The binding site on the target, an immunity protein 30 domain-containing protein from Bacillota, posed a problem of mixed chemistry. Exposed methionine and aromatic side chains lay among many carboxylates, and a binder had to cover nonpolar surface without stranding charged groups away from water. All binding outcomes described here, like the structures behind them, were computed rather than measured.

The target sequence was: MHVEMENVIKKLEQYIKDDEVTYEFDDAIEELKQLDLGLSSVESLLGFMEKHPFTDFGMPGEIVHYMERFYRHGYEELLMKSIERRPTIHTLFMMNRLINGGGDKEFYMALLKKVTERTDIEKEIRDDAQEYIDFQNEDE

The starting minibinder, 90 residues long, was: KVEVYEDEDGNEVYEAKKKVKLSSGKEIDVTLFLVKNAKTGKMTAIAKDANGKELLKVPITLGPGELSNSSKSYAPSFKLIVRRWLDKQQ

A model of the two together, with the target as the first chain:
């Protein structure tokens, strides 16, 4: 990991309070944009989010806007690997955004089902995955 | 399930009534709104309680590849956020 990326991660950790982010958190994401660190920064941010499984990073938050800039350029694969390692409330939300955008629905739905069946994660996260499954199966 | 209408300012509104189950097992009725501003195109998610009192109001954006005329992306995510917010008020 770049030394600059390590410094950004340290700032981001300081700016989470009670599972919410502050405006300083979003400012640190803006600083990250200026560093132009490429796709490896997305992997680092996902690893950071895995350590904060119940943090609400926004709707979707500047951290997600940053990562989604790599859509079709490695973002989707890294997100799926992150969810496989350690699903979080926010990475499940990010995956649901991909399904809504016309992603490989069958594949993503199968991943959500696997999340609901994991015994090594919190019930709340399994329930979130089920909520997304139910939503995607509803006719509108 | 989802009602679509225009408000007084011409904004497009998507409205859905949901039941939110808190960690205690208690169920709370909420109404979720997505408001698409007619002039700017900016979108806002609003949650109200059964009496019409505003609980949360947040800006939202579409995800990659989402169509601007769809309300799909906000409802389940926003419902989950509202549930967590309500849990914290306990």
């Amino acid at each position: 990991m770049h030394v600059e990326m390590e410094n950004v991660i340290k700032k981001l950790e300081q700016y989470i309070k009670d599972d919410e982010v502050t405006y300083e958190f979003d400012d640190a994401i803006e600083e990250l944009k200026q560093l132009d660190l490429g796709l490896s920064s997305v992997e680092s941010l996902l690893g950071f989010m895995e350590k904060h499984p119940f943090t609400d990073f926004g709707m979707p938050g500047e951290i997600v806007h940053y990562m989604e800039r790599f859509y079709r350029h490695g973002y989707e694969e890294l997100l799926m690997k992150s969810i496989e390692r350690r699903p979080t409330i926010h990475t499940l939300f990010m995956m649901n955004r991909l399904i809504n955008g016309g992603g490989d629905k069958e594949f993503y739905m199968a991943l959500l089902k696997k999340v609901t069946e994991r015994t090594d994660i919190e019930k709340e996260i399994r329930d979130d995955a089920q909520e997304y499954i139910d939503f995607q199966n509803e006719d509108e | 399930k989802v009602e679509v209408y225009e408000d007084e300012d011409g904004n497009e509104v998507y409205e859905a009534k949901k039941k939110v189950k808190l960690s205690s097992g208690k169920e709370i009725d909420v109404t979720l709104f997505l408001v698409k501003n007619a002039k700017t195109g900016k979108m806002t998610a609003i949650a109200k309680d059964a009496n019409g009192k505003e609980l949360l109001k947040v800006p939202i954006t579409l995800g990659p590849g989402e169509l601007s005329n769809s309300s799909k992306s906000y409802a389940p995510s926003f419902k989950l956020i509202v549930r967590r917010w309500l849990d914290k008020q306990q």

The binder laid its helix across the target, with Pro76 and Leu80 against target Tyr132, and Lys79, Arg83 and Arg84 facing target Glu124, Asp128 and Glu131. A binder strand and the following loop reached target Met59, His65 and Arg97. Each trial mutated the template, meaning the best design so far, and was compared with it.

## Trial 1: positions 78 and 84

Isoleucine in place of both Phe78 and Arg84 was predicted to be severely deleterious. In the template, Phe78 rested on target Met59, while Arg84 lay against target Ile89 and formed salt bridges with target Glu124 and Asp128. The variant could not be placed reliably on the target. Because an aromatic ring and a positive charge were removed together, this trial alone could not apportion the damage.

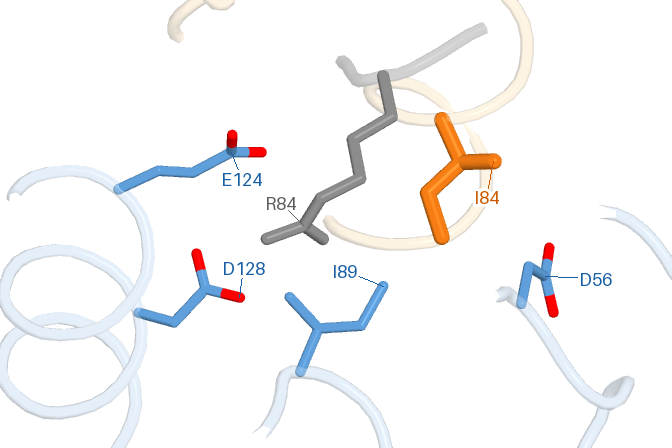
Isoleucine (orange) in place of binder Arg84 (gray), with the variant laid onto the template's pose and target Asp56, Ile89, Glu124 and Asp128 in blue. Throughout, dashed lines are the polar contacts of just the one model drawn; the description keeps to bonds found in a majority of the models.

## Trial 2: position 84

With serine in place of Arg84, predicted binding was greatly reduced. Again no dependable binding mode emerged. Serine is polar, but it is short and uncharged, so it probably could replace neither arginine's ion pairing with target Glu124 and Asp128 nor its contact with target Ile89.

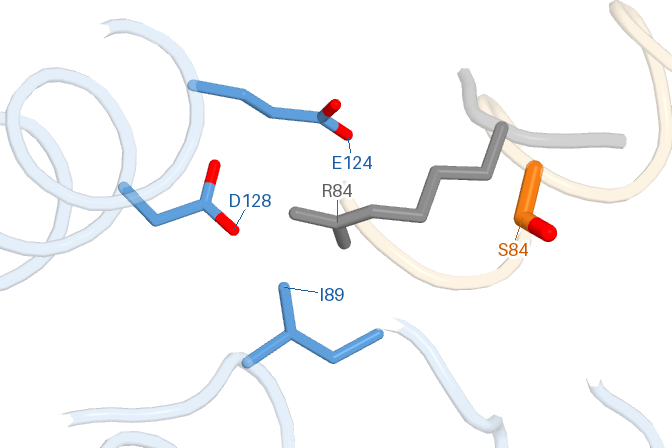
Serine in place of binder Arg84, shown with target Ile89, Glu124 and Asp128.

## Trial 3: position 78

Isoleucine in place of Phe78, now on its own, was expected to reduce affinity. The phenyl ring had touched target Met59, whereas isoleucine made no persistent contact with the target. Methionine associates favorably with aromatic rings, and the shorter, branched side chain presumably could not span the gap.

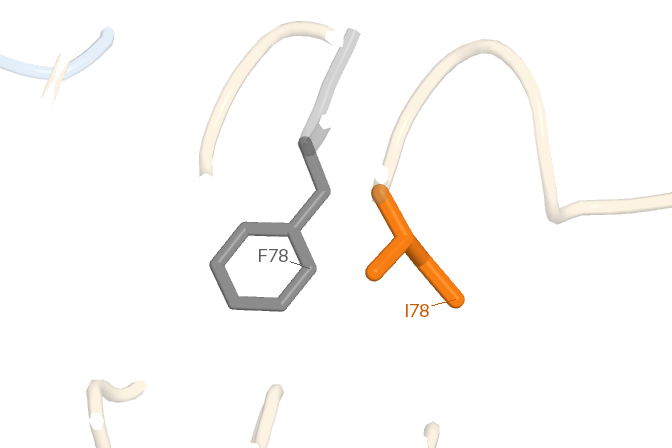
Isoleucine in place of binder Phe78, with the template laid onto the variant's pose and no target residue near enough to draw.

## Trial 4: position 80

Lysine in place of Leu80 made the design far less likely to bind, by the model. Leucine had nestled against target Asp128, Glu131 and Tyr132, and the variant had no trustworthy placement. The neighboring acids might seem to invite a lysine, but the result suggested that this position needed nonpolar packing against their methylene groups and the tyrosine ring.

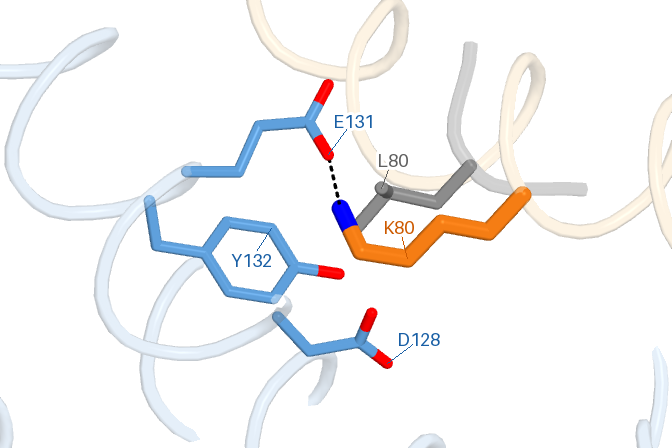
Lysine in place of binder Leu80, shown with target Asp128, Glu131 and Tyr132.

## Trial 5: position 58

Tryptophan in place of Val58 was predicted to be highly damaging. Valine had reached from the binder's fifth strand to target Met59, and after the mutation the complex became uncertain. Valine suits a strand well, and the much larger indole may have crowded the interface, although no reliable structure was available to confirm a clash.

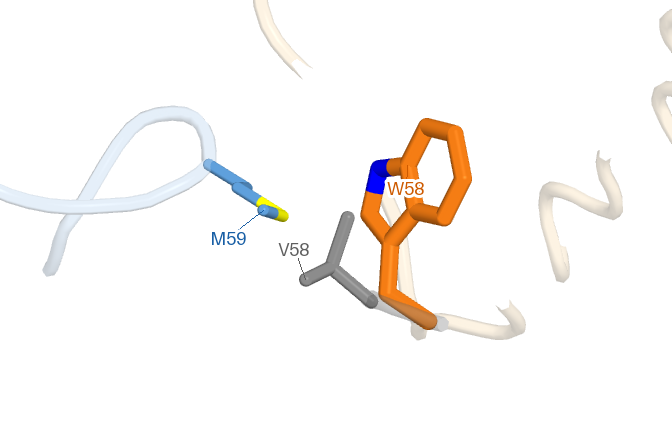
Tryptophan in place of binder Val58, shown with target Met59.

## Trial 6: position 76

Predicted binding was reduced by phenylalanine in place of Pro76. Both side chains met target Tyr132 and Phe135, but contacts shifted farther along the helix. Binder Leu80 left target Asp128, and binder Arg83 and Arg84 lost their salt bridges to target Glu124, although Arg83 gained one to target Glu131. The rigid ring may have been accommodated only by displacing the helix.

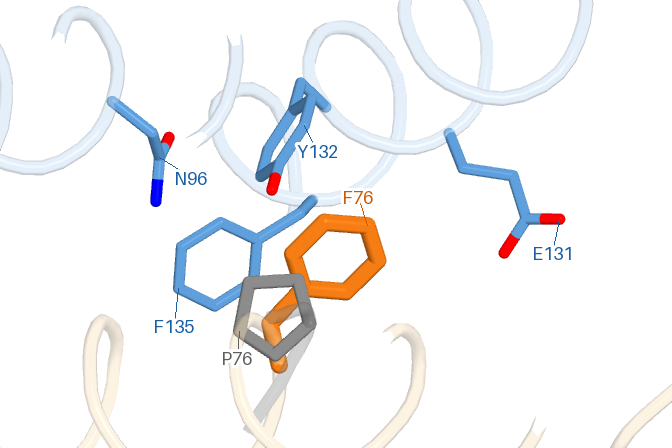
Phenylalanine in place of binder Pro76, shown with target Asn96, Glu131, Tyr132 and Phe135.

## Trial 7: positions 1 and 80

Arginine in place of Lys1, together with lysine in place of Leu80, was expected to reduce affinity sharply. Lys1 had no lasting contact with the target, while Leu80 had lain against target Asp128, Glu131 and Tyr132. The variant found no convincing orientation. The mutation at position 80 had been enough to cause this in trial 4, and the conservative change at the terminus offered no rescue.

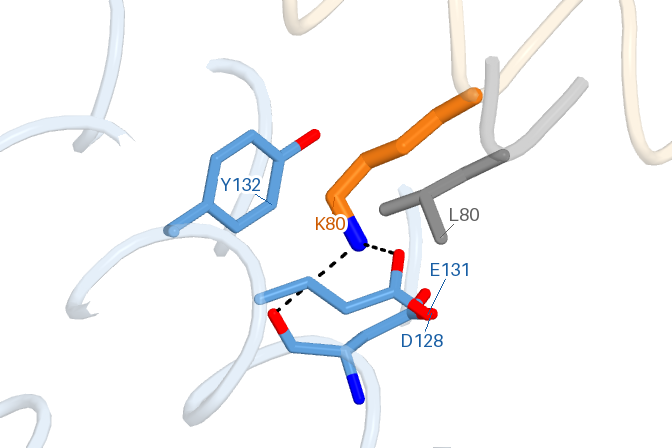
Lysine in place of binder Leu80 in the double mutant, shown with target Asp128, Glu131 and Tyr132.

## Trial 8: position 76

Alanine in place of Pro76 was predicted to be neutral. Alanine retained the contacts with target Tyr132 and Phe135, while binder Ser73 gained a hydrogen bond to target Asn100 and binder Ala75 reached target Phe135. The proline ring thus appeared dispensable, but the added contacts brought no clear benefit, and the template was kept.

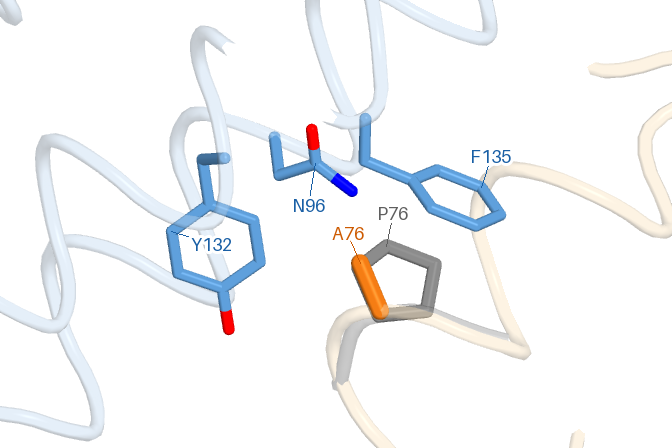
Alanine in place of binder Pro76, shown with target Asn96, Tyr132 and Phe135.

## Trial 9: position 81

With glutamate in place of Ile81, predicted binding was essentially unchanged. Glutamate still touched target Met59, but it brought a negative charge close to target Asp56. Binder Ile60 also lost contact with Met59, and binder Lys88 lost its hydrogen bond to the backbone of target Asp18. These contacts did not explain why the mutation was tolerated. It was not carried forward.

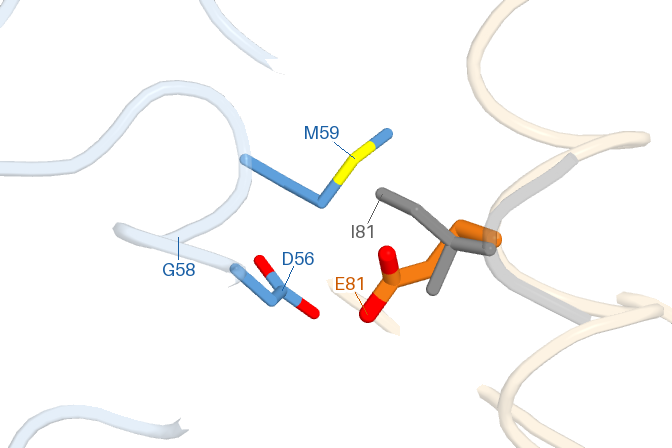
Glutamate in place of binder Ile81, shown with target Asp56, Gly58 and Met59.

## Trial 10: position 84

By the model, tyrosine in place of Arg84 left the design much less likely to bind. No well-defined complex was obtained. Tyrosine offers bulk and a hydroxyl group, but no positive charge for target Glu124 and Asp128. Alongside the serine and isoleucine variants, this suggested that the position depended on a cation at the end of a long side chain.

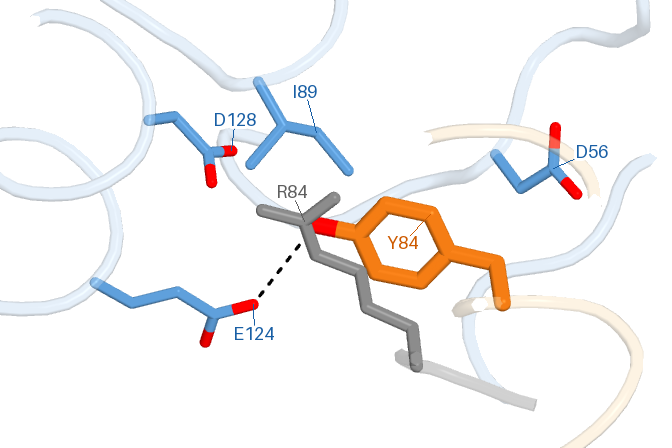
Tyrosine in place of binder Arg84, shown with target Asp56, Ile89, Glu124 and Asp128.

## Trial 11: position 78

Leucine in place of Phe78 was predicted to be deleterious. Like isoleucine, it failed to maintain the contact with target Met59. Leucine is well suited to helices, so the earlier loss was unlikely to reflect isoleucine's branching alone. The reach or aromatic character of phenylalanine offered a better explanation for both results.

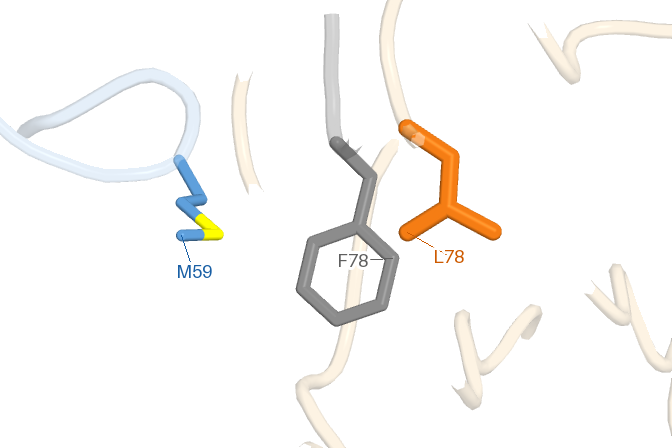
Leucine in place of binder Phe78, shown with target Met59.

## Trial 12: position 76

Leucine in place of Pro76 was expected to enhance affinity, and this variant became the template. Leucine kept the contacts with target Tyr132 and Phe135 and extended to target Glu131. Elsewhere, binder Thr61 gained a hydrogen bond between its backbone and that of target Met59, binder Glu66 paired with target Arg97, and binder Ser73 hydrogen-bonded to target Asn96. Binder Leu62 lost its backbone hydrogen bond to Arg97. Leucine plausibly filled more space than proline or alanine while fitting more readily than phenylalanine.

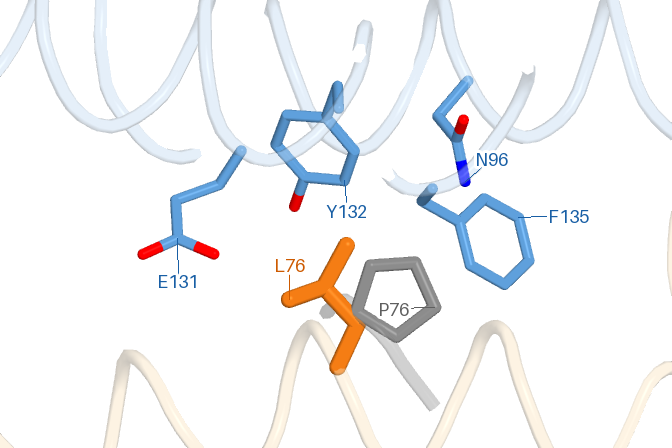
Leucine in place of binder Pro76, shown with target Asn96, Glu131, Tyr132 and Phe135.

## Trial 13: position 73

Predicted binding was improved by glutamate in place of Ser73, and the mutation joined Leu76 in the template. Serine had hydrogen-bonded to target Asn96 and Asn100 and touched target Phe135. Glutamate gave up Asn96, kept the others and added packing against Asn100.

In the binder's loop, Glu66 exchanged its salt bridge with target Arg97 for one with target Arg72 and settled against target Tyr71. Binder Leu67 gained a backbone hydrogen bond to Arg97, while binder Tyr74 lost its contacts with target Phe93 and Arg97. The benefit may have come from the longer side chain, the rearranged loop or both.

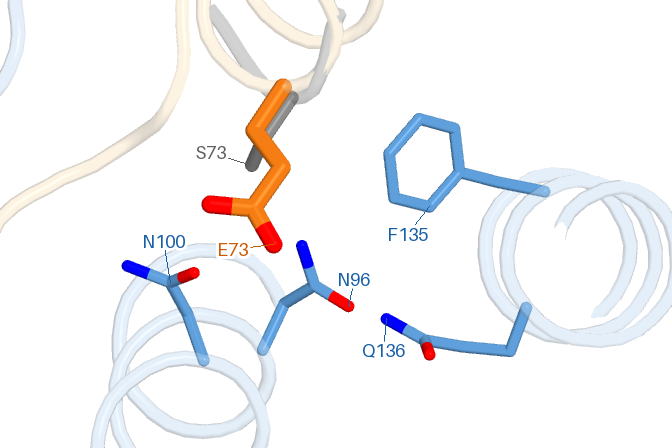
Glutamate in place of binder Ser73, shown with target Asn96, Asn100, Phe135 and Gln136.

## Trial 14: position 76

Lysine in place of Leu76 was predicted to be strongly deleterious. In the current template, leucine lay against target Tyr132 and Phe135, whereas lysine retained only Phe135. Every nonpolar residue examined here had kept the tyrosine contact, which suggested that a charged group was poorly suited to this aromatic patch.

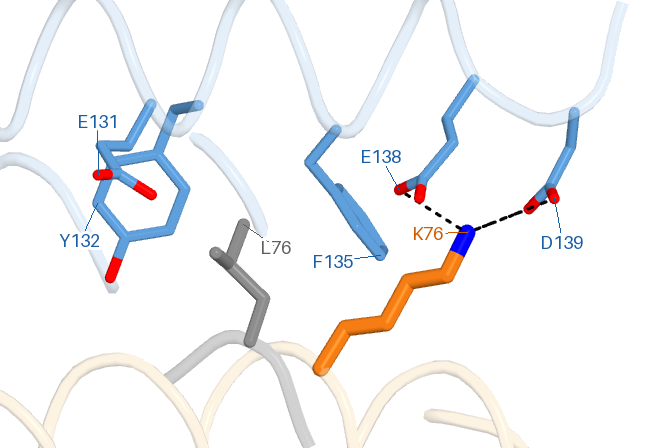
Lysine in place of binder Leu76, shown with target Glu131, Tyr132, Phe135, Glu138 and Asp139.

## Trial 15: positions 63 and 72

With tyrosine in place of Gly63 and isoleucine in place of Lys72, predicted binding was greatly reduced. Gly63 had only grazed target His65, while Lys72 had rested on target Phe135 and formed salt bridges with target Glu138 and Asp139. The variant's position on the target was unresolved. The loop may have needed glycine's flexibility, or the helix its charge, but neither mutation was tested alone. The template was kept.

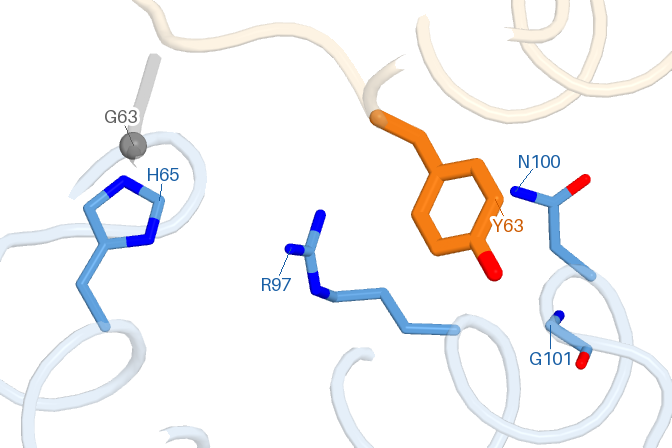
Tyrosine in place of binder Gly63, with the variant laid onto the template's pose beside target His65, Arg97, Asn100 and Gly101.

## Trial 16: positions 77 and 81

Lysine in place of both Ser77 and Ile81 was predicted to be advantageous, and both mutations were retained. In the template, Ser77 had touched target Phe93 and Ile81 had lain against target Asp56. Lys77 now stretched along target Met59 and Phe93, hydrogen-bonded to the backbone of target Gly58 and formed a salt bridge with Asp56. Lys81 paired with target Glu20 and Asp56.

Other contacts shifted too. Target Arg97 gained a salt bridge with binder Glu73 and traded its backbone hydrogen bond with binder Leu67 for one with binder Ser68. The lysines probably suited this region because they could cover nonpolar surface and still reach its acids, although their separate contributions were unknown.

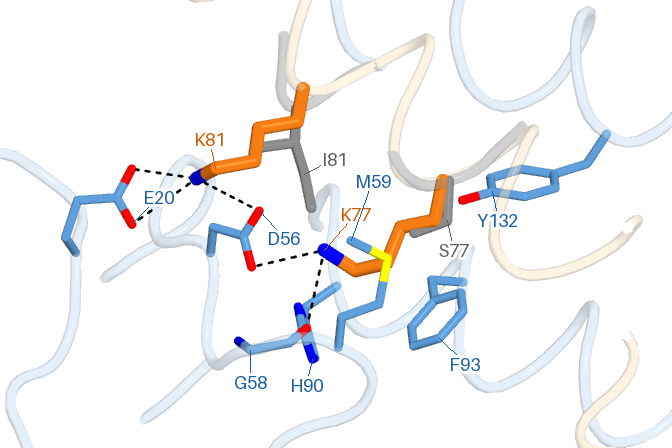
Lysine in place of binder Ser77 and Ile81, shown with target Glu20, Asp56, Gly58, Met59 and Phe93.

## The resulting design and its interface

The best design overall carried glutamate in place of Ser73, leucine in place of Pro76, and lysine in place of both Ser77 and Ile81. Its predicted binding was greatly improved over the start, and its interface was modelled with confidence.

Its sequence was: KVEVYEDEDGNEVYEAKKKVKLSSGKEIDVTLFLVKNAKTGKMTAIAKDANGKELLKVPITLGPGELSNSSKEYALKFKLKVRRWLDKQQ

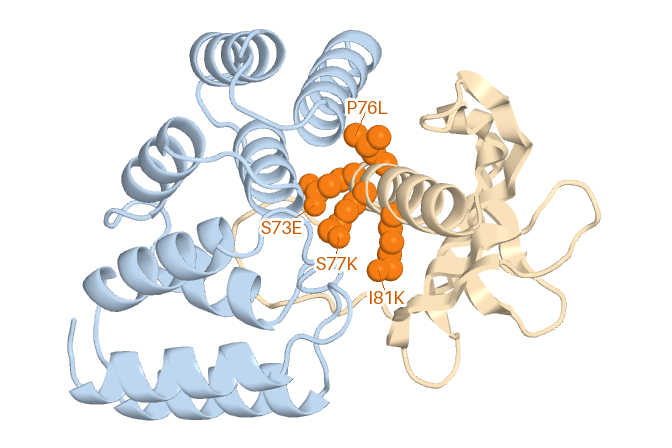
The whole final complex, with the target in pale blue, the binder in pale orange and the side chains that differ from the start as orange spheres.

The predictions favored a binder helix with nonpolar contacts at its center and long, positively charged side chains around them. Binder Leu76 and Leu80 covered the patch around target Tyr132, and an aromatic ring at binder position 78 reached target Met59. Binder Arg84 engaged target Glu124 and Asp128, while Lys77 and Lys81, favored as a pair, served the region around target Asp56 and Glu20. At binder position 73, near target Arg97 and Asn100, glutamate was preferred to serine.

The predictions disfavored removing the charge at binder position 84, shortening Phe78 to an aliphatic residue, placing a large ring at 58 or 76, and replacing Gly63 and Lys72 together with tyrosine and isoleucine. Despite the target's acidity, they also strongly disfavored lysine at 76 or 80. Positive charge was favored where it could reach a carboxylate while leaving the nonpolar packing intact.